Q: How does a nanobody grip a helical surface where greasy leucines lie beside acidic and amide side chains that are comfortable in water? That is the problem posed by this HPt domain-containing protein from Saccharospirillum.

The target sequence: MSEQNPEPSDHLDEATLNELEALLEDDFVDLVETFLKDAQVRYDELAQTVKSTVAEDIRRAAHSFKGSSLNVGATRLAALCRELEDHAREGRIVYAKELLENIHHEMTVVDTLFRQRYL

The starting nanobody: EVQLVESGGGLVQPGGSLTLSCAASGFPVSTEGMAWYRQAPGKKRELVAGIFPLGGTVYMDSVKGRFTISRDNAKNSVYLQMNSLRAEDTAVYYCATAALIGGEWRAVWGQGTLVTVSS

Computed backbone of the complex, before any changes:
């Protein structure tokens, strides 16, 4: 165990973010702001699908959130979404509530990091 | 040495289509962020479309649904498919990537290709 609390680099692909910042220039801040606003919407949609217990709906919502997370280098958030997507693809939804809680926590960590660094 | 060469610009009527190509050398397009920018006379350069290192895309609002950015890893090239062209799309179009130069991420630009949309 390297640390009691996770390092910021454990949540974000910093090399990818530095590359995106250089590529997108002034539009990078807009990307970050849009991601943070949309992440809450995507989480709420995912939470509703988990309540519905319809595996295909969970899979689609998790897949979508994974994709948006990868776009901004939120790799731990994307990995959690992928795990939920994979379980749902196989019809196994027993862990969906726990994974949803982990996704929410990670989303909050990413929000804090992005606001501190870019906003 | 990272180099980008745009091609495919030309004169086209409103409502027409054009495909821009960006041939890359010195790096693989499969793993890097790539973007198309444009600059009309007397205007600031603006982001048109981007494709992220991890596969996501972004488009400026006025081109959503009309333009598509894509990669061809075998040809080490990036494309901008432009449909339903309008007079306001007239500009010099530039391909861009980010590269580490002297330990810093910096944008690298092609020389540009002119697109003129006129009846």
């Amino acid at each position: 165990m390297s640390e009691q609390n996770p390092e910021p680099s454990d949540h974000l692909d910093e090399a990818t973010l530095n590359e995106l910042e250089a590529l997108l220039e002034d539009d990078f801040v807009d990307l970050v702001e849009t991601f943070l606003k949309d992440a809450q919407v995507r989480y709420d949609e995912l939470a509703q699908t988990v309540k519905s217990t319809v595996a295909e709906d969970i899979r689609r919502a998790a897949h979508s959130f994974k994709g948006s997370s990868l776009n901004v280098g939120a790799t731990r958030l994307a990995a959690l979404c992928r795990e939920l997507e994979d379980h749902a693809r196989e019809g196994r939804i027993v862990y969906a509530k726990e994974l949803l809680e982990n996704i929410h926590h990670e989303m909050t960590v990413v929000d804090t990091l992005f606001r501190q660094r870019y906003l | 040495e990272v180099q980008l060469v745009e091609s495919g610009g030309g004169l086209v009527q409103p409502g027409g289509s054009l495909t821009l190509s960006c041939a890359a050398s010195g790096f693989p397009v499969s793993t890097e962020g790539m973007a198309w920018y444009r600059q009309a006379p007397g205007k600031k350069r603006e982001l048109v479309a981007g494709i992220f290192p991890l596969g996501g895309t972004v488009y400026m609002d006025s081109v959503k649904g009309r333009f598509t950015i894509s990669r061809d890893n075998a040809k080490n090239s990036v494309y901008l498919q432009m449909n339903s062209l309008r007079a306001e799309d007239t500009a010099v179009y530039y391909c861009a990537t980010a590269a580490l130069i002297g330990g810093e991420w910096r944008a690298v630009w092609g020389q540009g290709t002119l697109v003129t949309v006129s009846s």

A: It has to cover the leucines without stranding their polar neighbours. Every structure and change in binding discussed here is a computer prediction, with no laboratory measurement behind it. Residues are numbered sequentially along each chain, not by an antibody scheme, and each step edits the best design so far, the baseline.

Q: Take W105I first. In the binder's CDR3, Trp105 rests against the target's Asn18 and Glu19. Which binds more tightly, variant or baseline?

A: The baseline, by a wide predicted margin. With Ile105 the nanobody has no reliable placement on the target. A short, branched side chain probably cannot replace the broad ring lying across the helix.

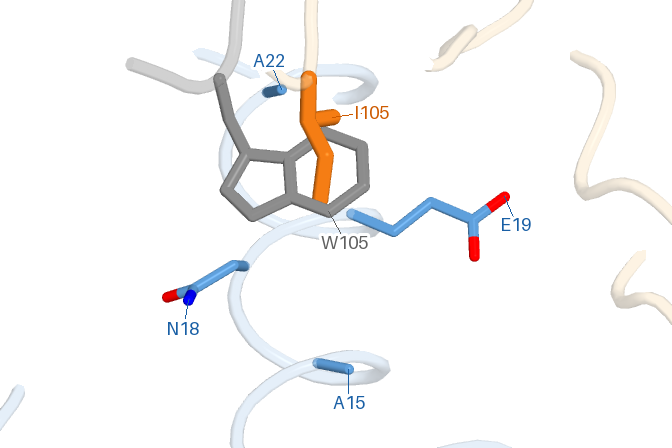
W105I beside target Ala15, Asn18, Glu19 and Ala22, with the old side chain gray, the new one orange and target residues blue. Only one of the repeated predictions is pictured each time, with dashes for its possible hydrogen bonds; the text goes by what most predictions agree on, which may be fewer bonds.

Q: Ala98, also in CDR3, sits against target Glu19. How should A98W rank against the baseline?

A: Far below it in predicted binding, and no convincing complex forms. The likely trouble is fitting an indole into space occupied by a methyl group.

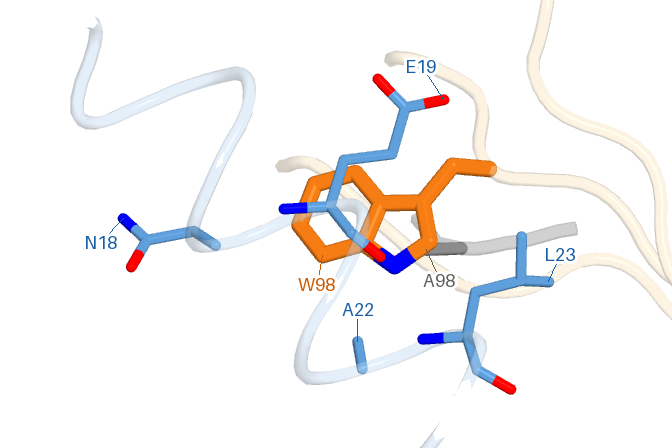
A98W with target Asn18, Glu19, Ala22 and Leu23.

Q: CDR3's Arg106 only grazes target Ala22. What does R106L do to the bound state?

A: It is predicted to destabilise it severely, leaving the binding geometry uncertain. So faint a contact does not explain so large a loss.

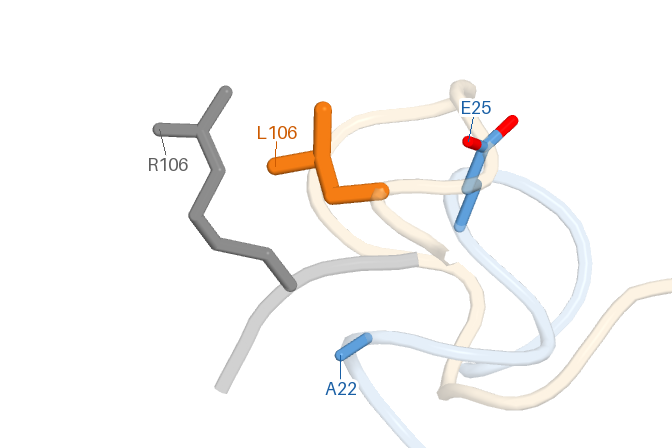
R106L laid onto the baseline's pose, with target Ala22 and Glu25.

Q: Suppose A98N puts an amide where the binder's alanine meets target Glu19. Is that an upgrade?

A: No, a steep downgrade in the prediction, with no dependable docking. Asparagine can form hydrogen bonds, but it may lack the room to orient them here.

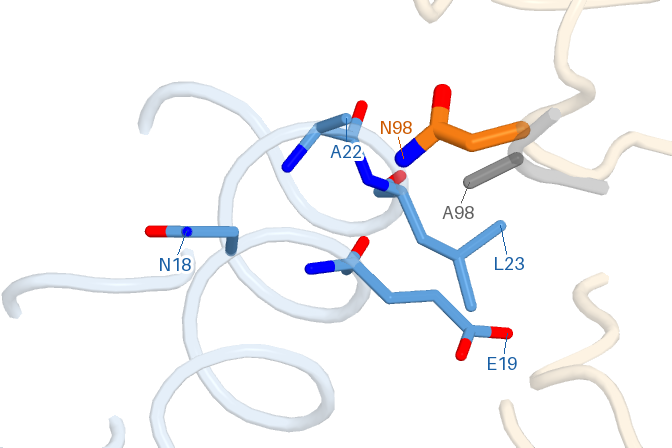
A98N overlaid on the baseline's pose, with target Asn18, Glu19, Ala22 and Leu23.

Q: In CDR1, Glu32 lies near another negative charge, target Glu19. Is E32K a help, a hindrance or neither?

A: A help to predicted binding, and it joins the baseline. Lys32 forms a salt bridge with Glu19, although the backbone of binder Gly33 loses its hydrogen bond to that residue. Turning repulsion into attraction apparently outweighs the loss.

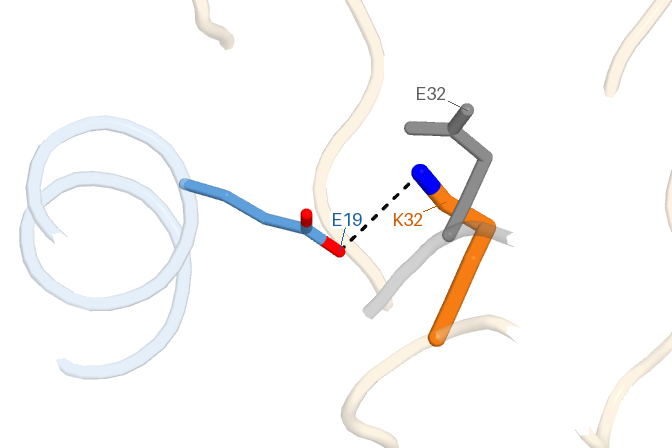
E32K with target Glu19.

Q: The binder's Gly33 now just brushes target Glu19 and Leu23. Does G33T make the nanobody less effective?

A: No, it is predicted to bind more effectively, so the edit is kept. Thr33 nestles against target Leu20 and Leu23, probably filling a gap that glycine leaves over the leucines.

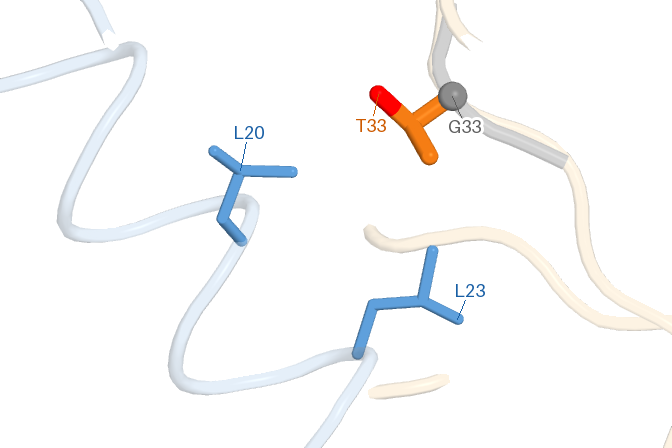
G33T with target Leu20 and Leu23.

Q: In this baseline, binder Ala98 touches both Glu19 and Leu23 of the target. Which holds on more tightly, the A98D variant or the baseline?

A: The baseline is expected to, by far. The variant finds no clear binding position, plausibly because aspartate crowds a negative charge between a glutamate and a nonpolar leucine.

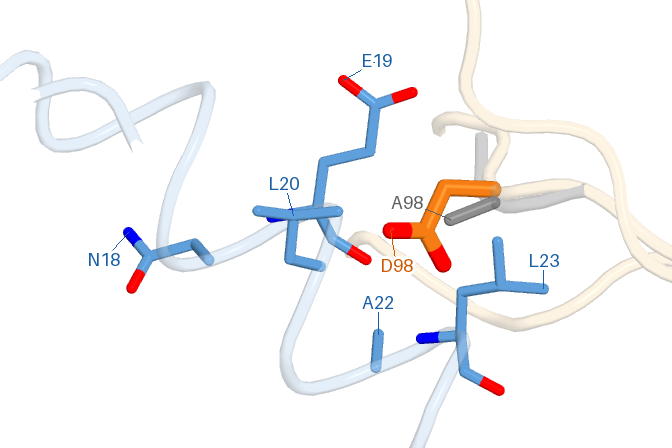
A98D superimposed on the baseline's pose, with target Asn18, Glu19, Leu20, Ala22 and Leu23.

Q: And where does A98V rank, with a nonpolar replacement facing those same two target residues?

A: Far below the baseline in the modelling, again without a trustworthy complex. Since aromatic, polar, acidic and aliphatic replacements all fail, size looks like the common problem.

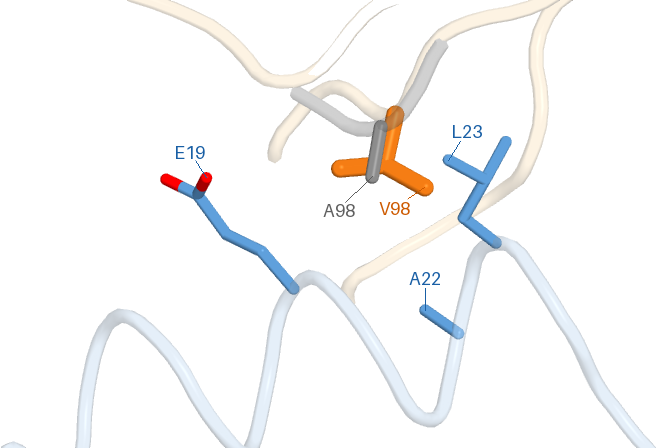
A98V with target Glu19, Ala22 and Leu23.

Q: Phe52 in CDR2 presses against target Leu20, Leu31 and Asn71. How does F52N affect the bound state?

A: The computed bound state is greatly destabilised, and Asn52 cannot be placed with any certainty. A small amide is presumably a poor substitute for a ring covering leucines.

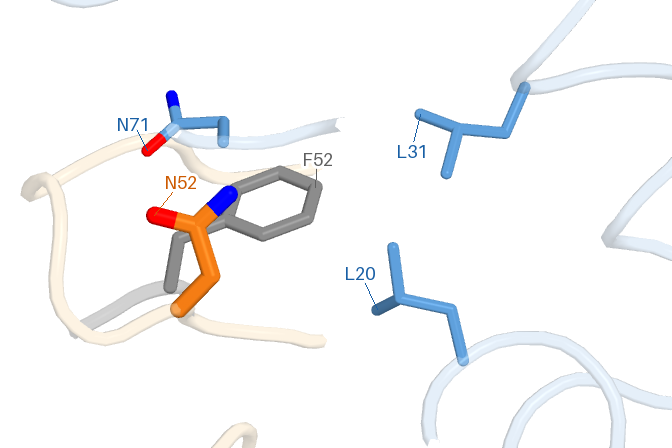
F52N laid onto the baseline's pose, with target Leu20, Leu31 and Asn71.

Q: Suppose T33R replaces the CDR1 threonine lying on target Leu20 and Leu23. Would that be an upgrade?

A: No, a large predicted downgrade. Arg33 makes a salt bridge with target Glu19 and still meets Leu20, but gives up Leu23. A compact fit against the leucines seems worth more here than an added charge pair.

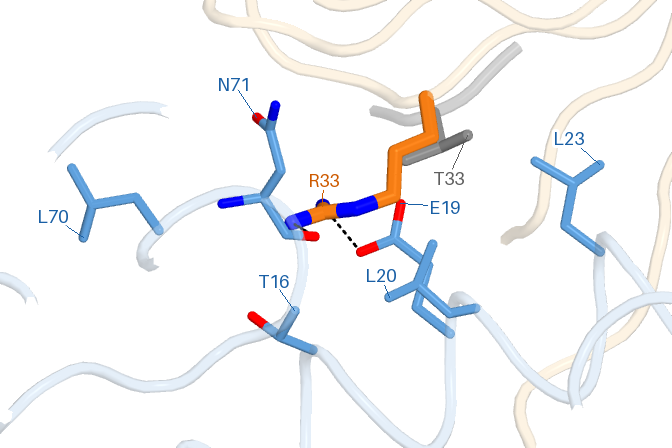
T33R with target Thr16, Glu19, Leu20, Leu23, Leu70 and Asn71.

Q: CDR2's Leu54 leans on target Leu70. What is the verdict on L54V, help or hindrance?

A: Neither, really: predicted binding is about the same, and the baseline stands. Val54 still reaches Leu70, which may be why. Elsewhere, binder Arg45 loses its salt bridge to target Glu25 without an evident net cost.

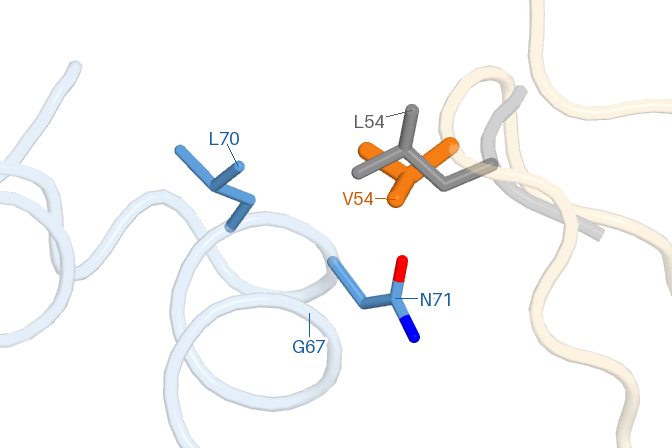
L54V with target Gly67, Leu70 and Asn71.

Q: F52W/W105L changes two binder aromatics, Phe52 on target Leu20, Leu31 and Asn71, and Trp105 on Asn18 and Glu19. Does it render the binder less effective?

A: Yes, less effective according to the prediction, so neither edit stays. Trp52 keeps Leu31 and Asn71 and hydrogen-bonds to the latter's backbone, but loses Leu20. Leu105 touches target Asn18, Glu19 and Ala22. Either the missing Leu20 contact or the missing ring at 105 could be responsible, and this step cannot separate them.

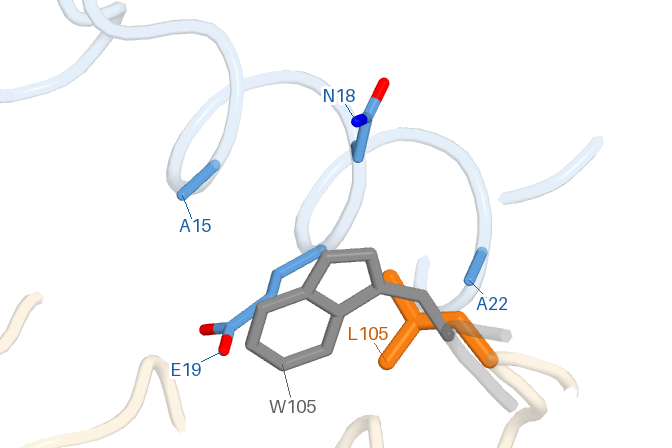
The W105L edit with target Ala15, Asn18, Glu19 and Ala22.

Q: In M34V/L54S, CDR1's Met34 has no consistent target contact, while CDR2's Leu54 lies against target Leu70. Does the variant or the baseline bind more tightly?

A: The variant is predicted to, and both edits carry forward. Val34 also has no lasting contact, whereas Ser54 hydrogen-bonds to target Asn71. A hydroxyl suits that amide, though this step alone cannot assign the credit.

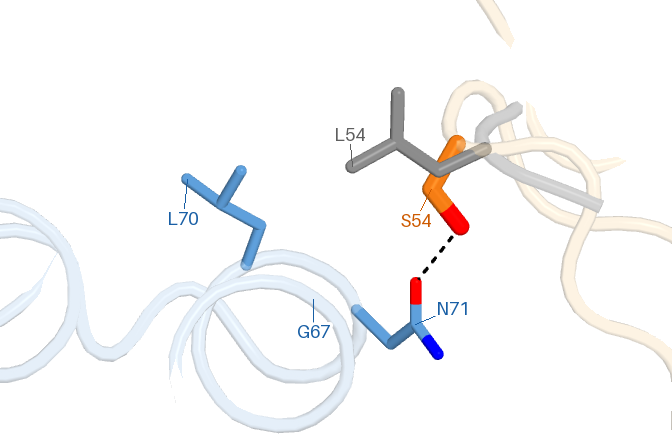
The L54S edit with target Gly67, Leu70 and Asn71.

Q: By now the binder's Lys32 only skims target Glu19, and Gly56 in CDR2 hardly meets target Asn71. How does K32Y/G56S rank?

A: Below the baseline in predicted binding. Tyr32 lies against Glu19 and Ser56 hydrogen-bonds to Asn71, so the contacts alone do not explain the drop. Losing a positive charge near an acidic surface might matter, as might losing glycine's backbone freedom.

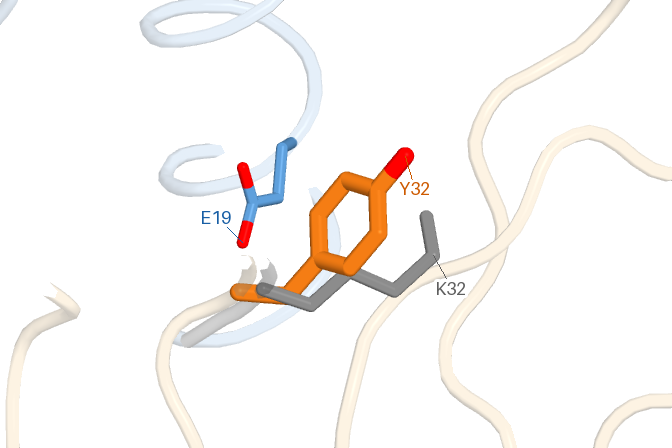
The K32Y edit with target Glu19.

Q: Binder Phe52 still covers target Leu20, Leu31 and Asn71. What is the impact of F52P on the bound state?

A: The modelled complex is strongly destabilised. Pro52 loses both leucines and retains only a glancing touch on Asn71. Its ring folds back onto its own backbone, so it probably lacks the reach, and it may also distort CDR2.

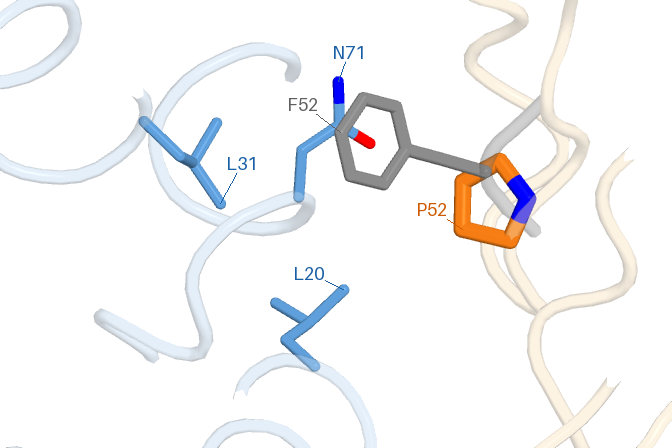
F52P with target Leu20, Leu31 and Asn71.

Q: Suppose V34M restores methionine in place of binder Val34, which has no regular partner on the target. An upgrade?

A: No, more of a wash in the prediction, so Val34 stays. Met34 makes no persistent contact either. This points to L54S as the source of the gain from M34V/L54S.

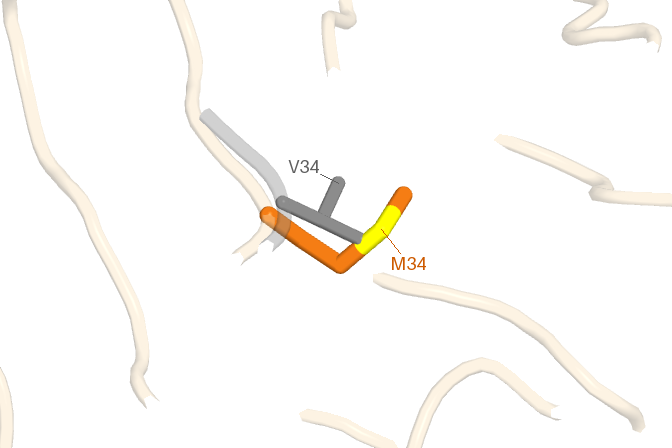
V34M, with no target residue near enough to be drawn.

Q: Val58 in CDR2 has no sustained contact with the target. Does V58F help, hinder or do neither?

A: It helps computed binding and enters the baseline. Phe58 settles against target Leu24. The longer aromatic side chain likely spans a distance valine cannot, shielding more of the leucine patch from water.

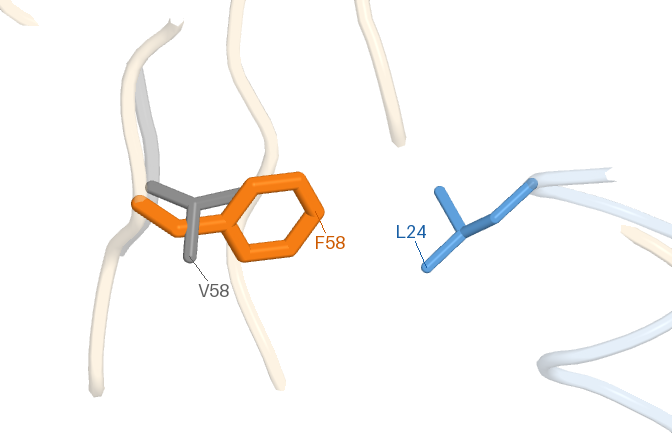
V58F with target Leu24.

Q: Binder Ser54 hydrogen-bonds to target Asn71, which binder Gly56 touches only lightly. Does S54N/G56S make binding less effective?

A: No, it is predicted to be about equally effective, and the baseline is unchanged. Asn54 keeps a hydrogen bond to Asn71 and adds one to the backbone of target Gly67, while Ser56 merely grazes Asn71. The added bond may only repay the cost of taking polar groups out of water.

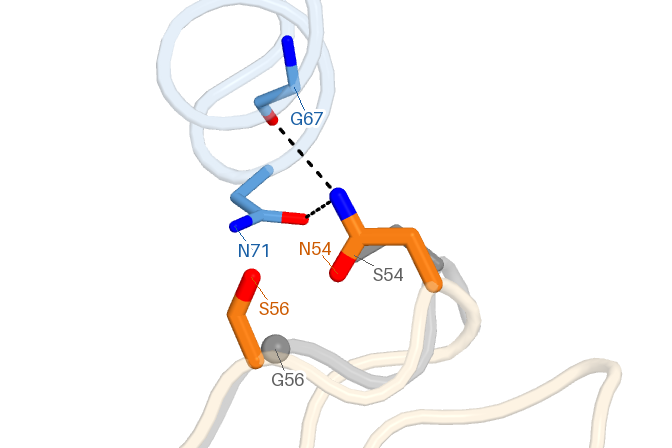
S54N/G56S with target Gly67 and Asn71.

Q: R106K exchanges the CDR3 arginine that brushes target Ala22 for lysine. Which version binds more tightly?

A: Neither; they look equivalent in the prediction, and Arg106 remains. Lys106 has the same faint contact. Since lysine is tolerated where leucine, on an earlier baseline, is not, positive charge or a water-friendly side chain may be what counts.

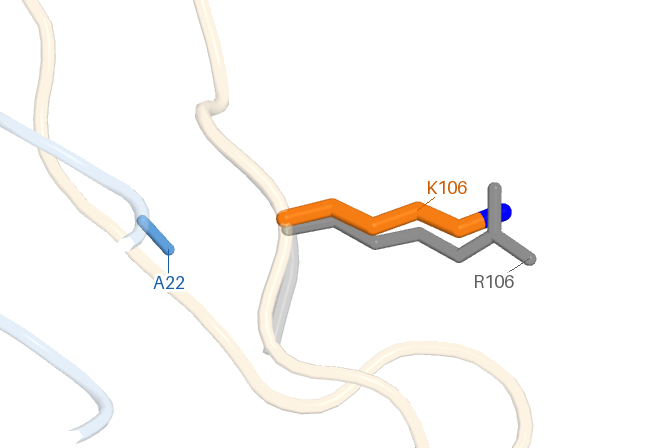
R106K with target Ala22.

Q: Which design ranks highest overall?

A: The one carrying E32K/G33T/M34V/L54S/V58F. It ranks far above the start in predicted binding, and its interface is modelled with confidence.

Its sequence: EVQLVESGGGLVQPGGSLTLSCAASGFPVSTKTVAWYRQAPGKKRELVAGIFPSGGTFYMDSVKGRFTISRDNAKNSVYLQMNSLRAEDTAVYYCATAALIGGEWRAVWGQGTLVTVSS

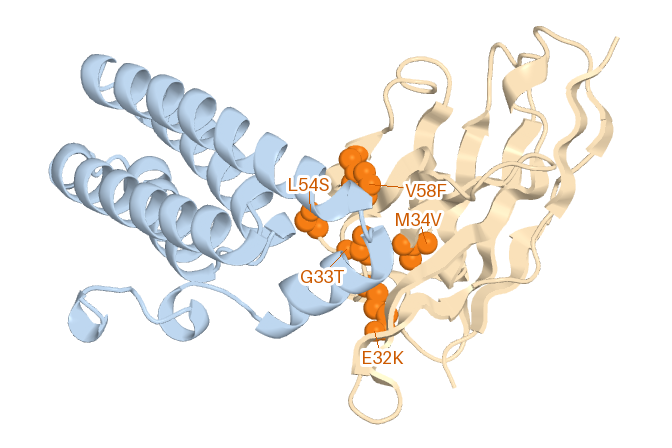
The whole final complex, with the target pale blue, the binder pale orange and side chains that differ from the start as orange spheres.

Q: So what does this target want from a binder?

A: The predictions favor a closely fitted cover over its leucines. On the binder, that means compact Thr33 on Leu20 and Leu23, aromatic Phe52 on Leu20 and Leu31, and Phe58 reaching Leu24. Unedited binder residues complete the patch: Ala35 meets Leu23, Tyr37 hydrogen-bonds to that leucine's backbone, and Leu47 lies on Leu24 and Asp27.

Around that patch, they favor a tiny Ala98 against target Glu19, a broad Trp105 across target Ala15, Asn18 and Glu19, and a small hydrogen-bonding residue at binder position 54 for target Asn71. Lysine is preferred to glutamate at binder position 32, and either arginine or lysine serves at 106.

They argue against enlarging Ala98, giving up the aromatic rings at 52 or 105, and putting arginine at 33 or leucine at 106. An extra salt bridge or hydrogen bond appears to be a poor trade when it uncovers one of the target's central leucines.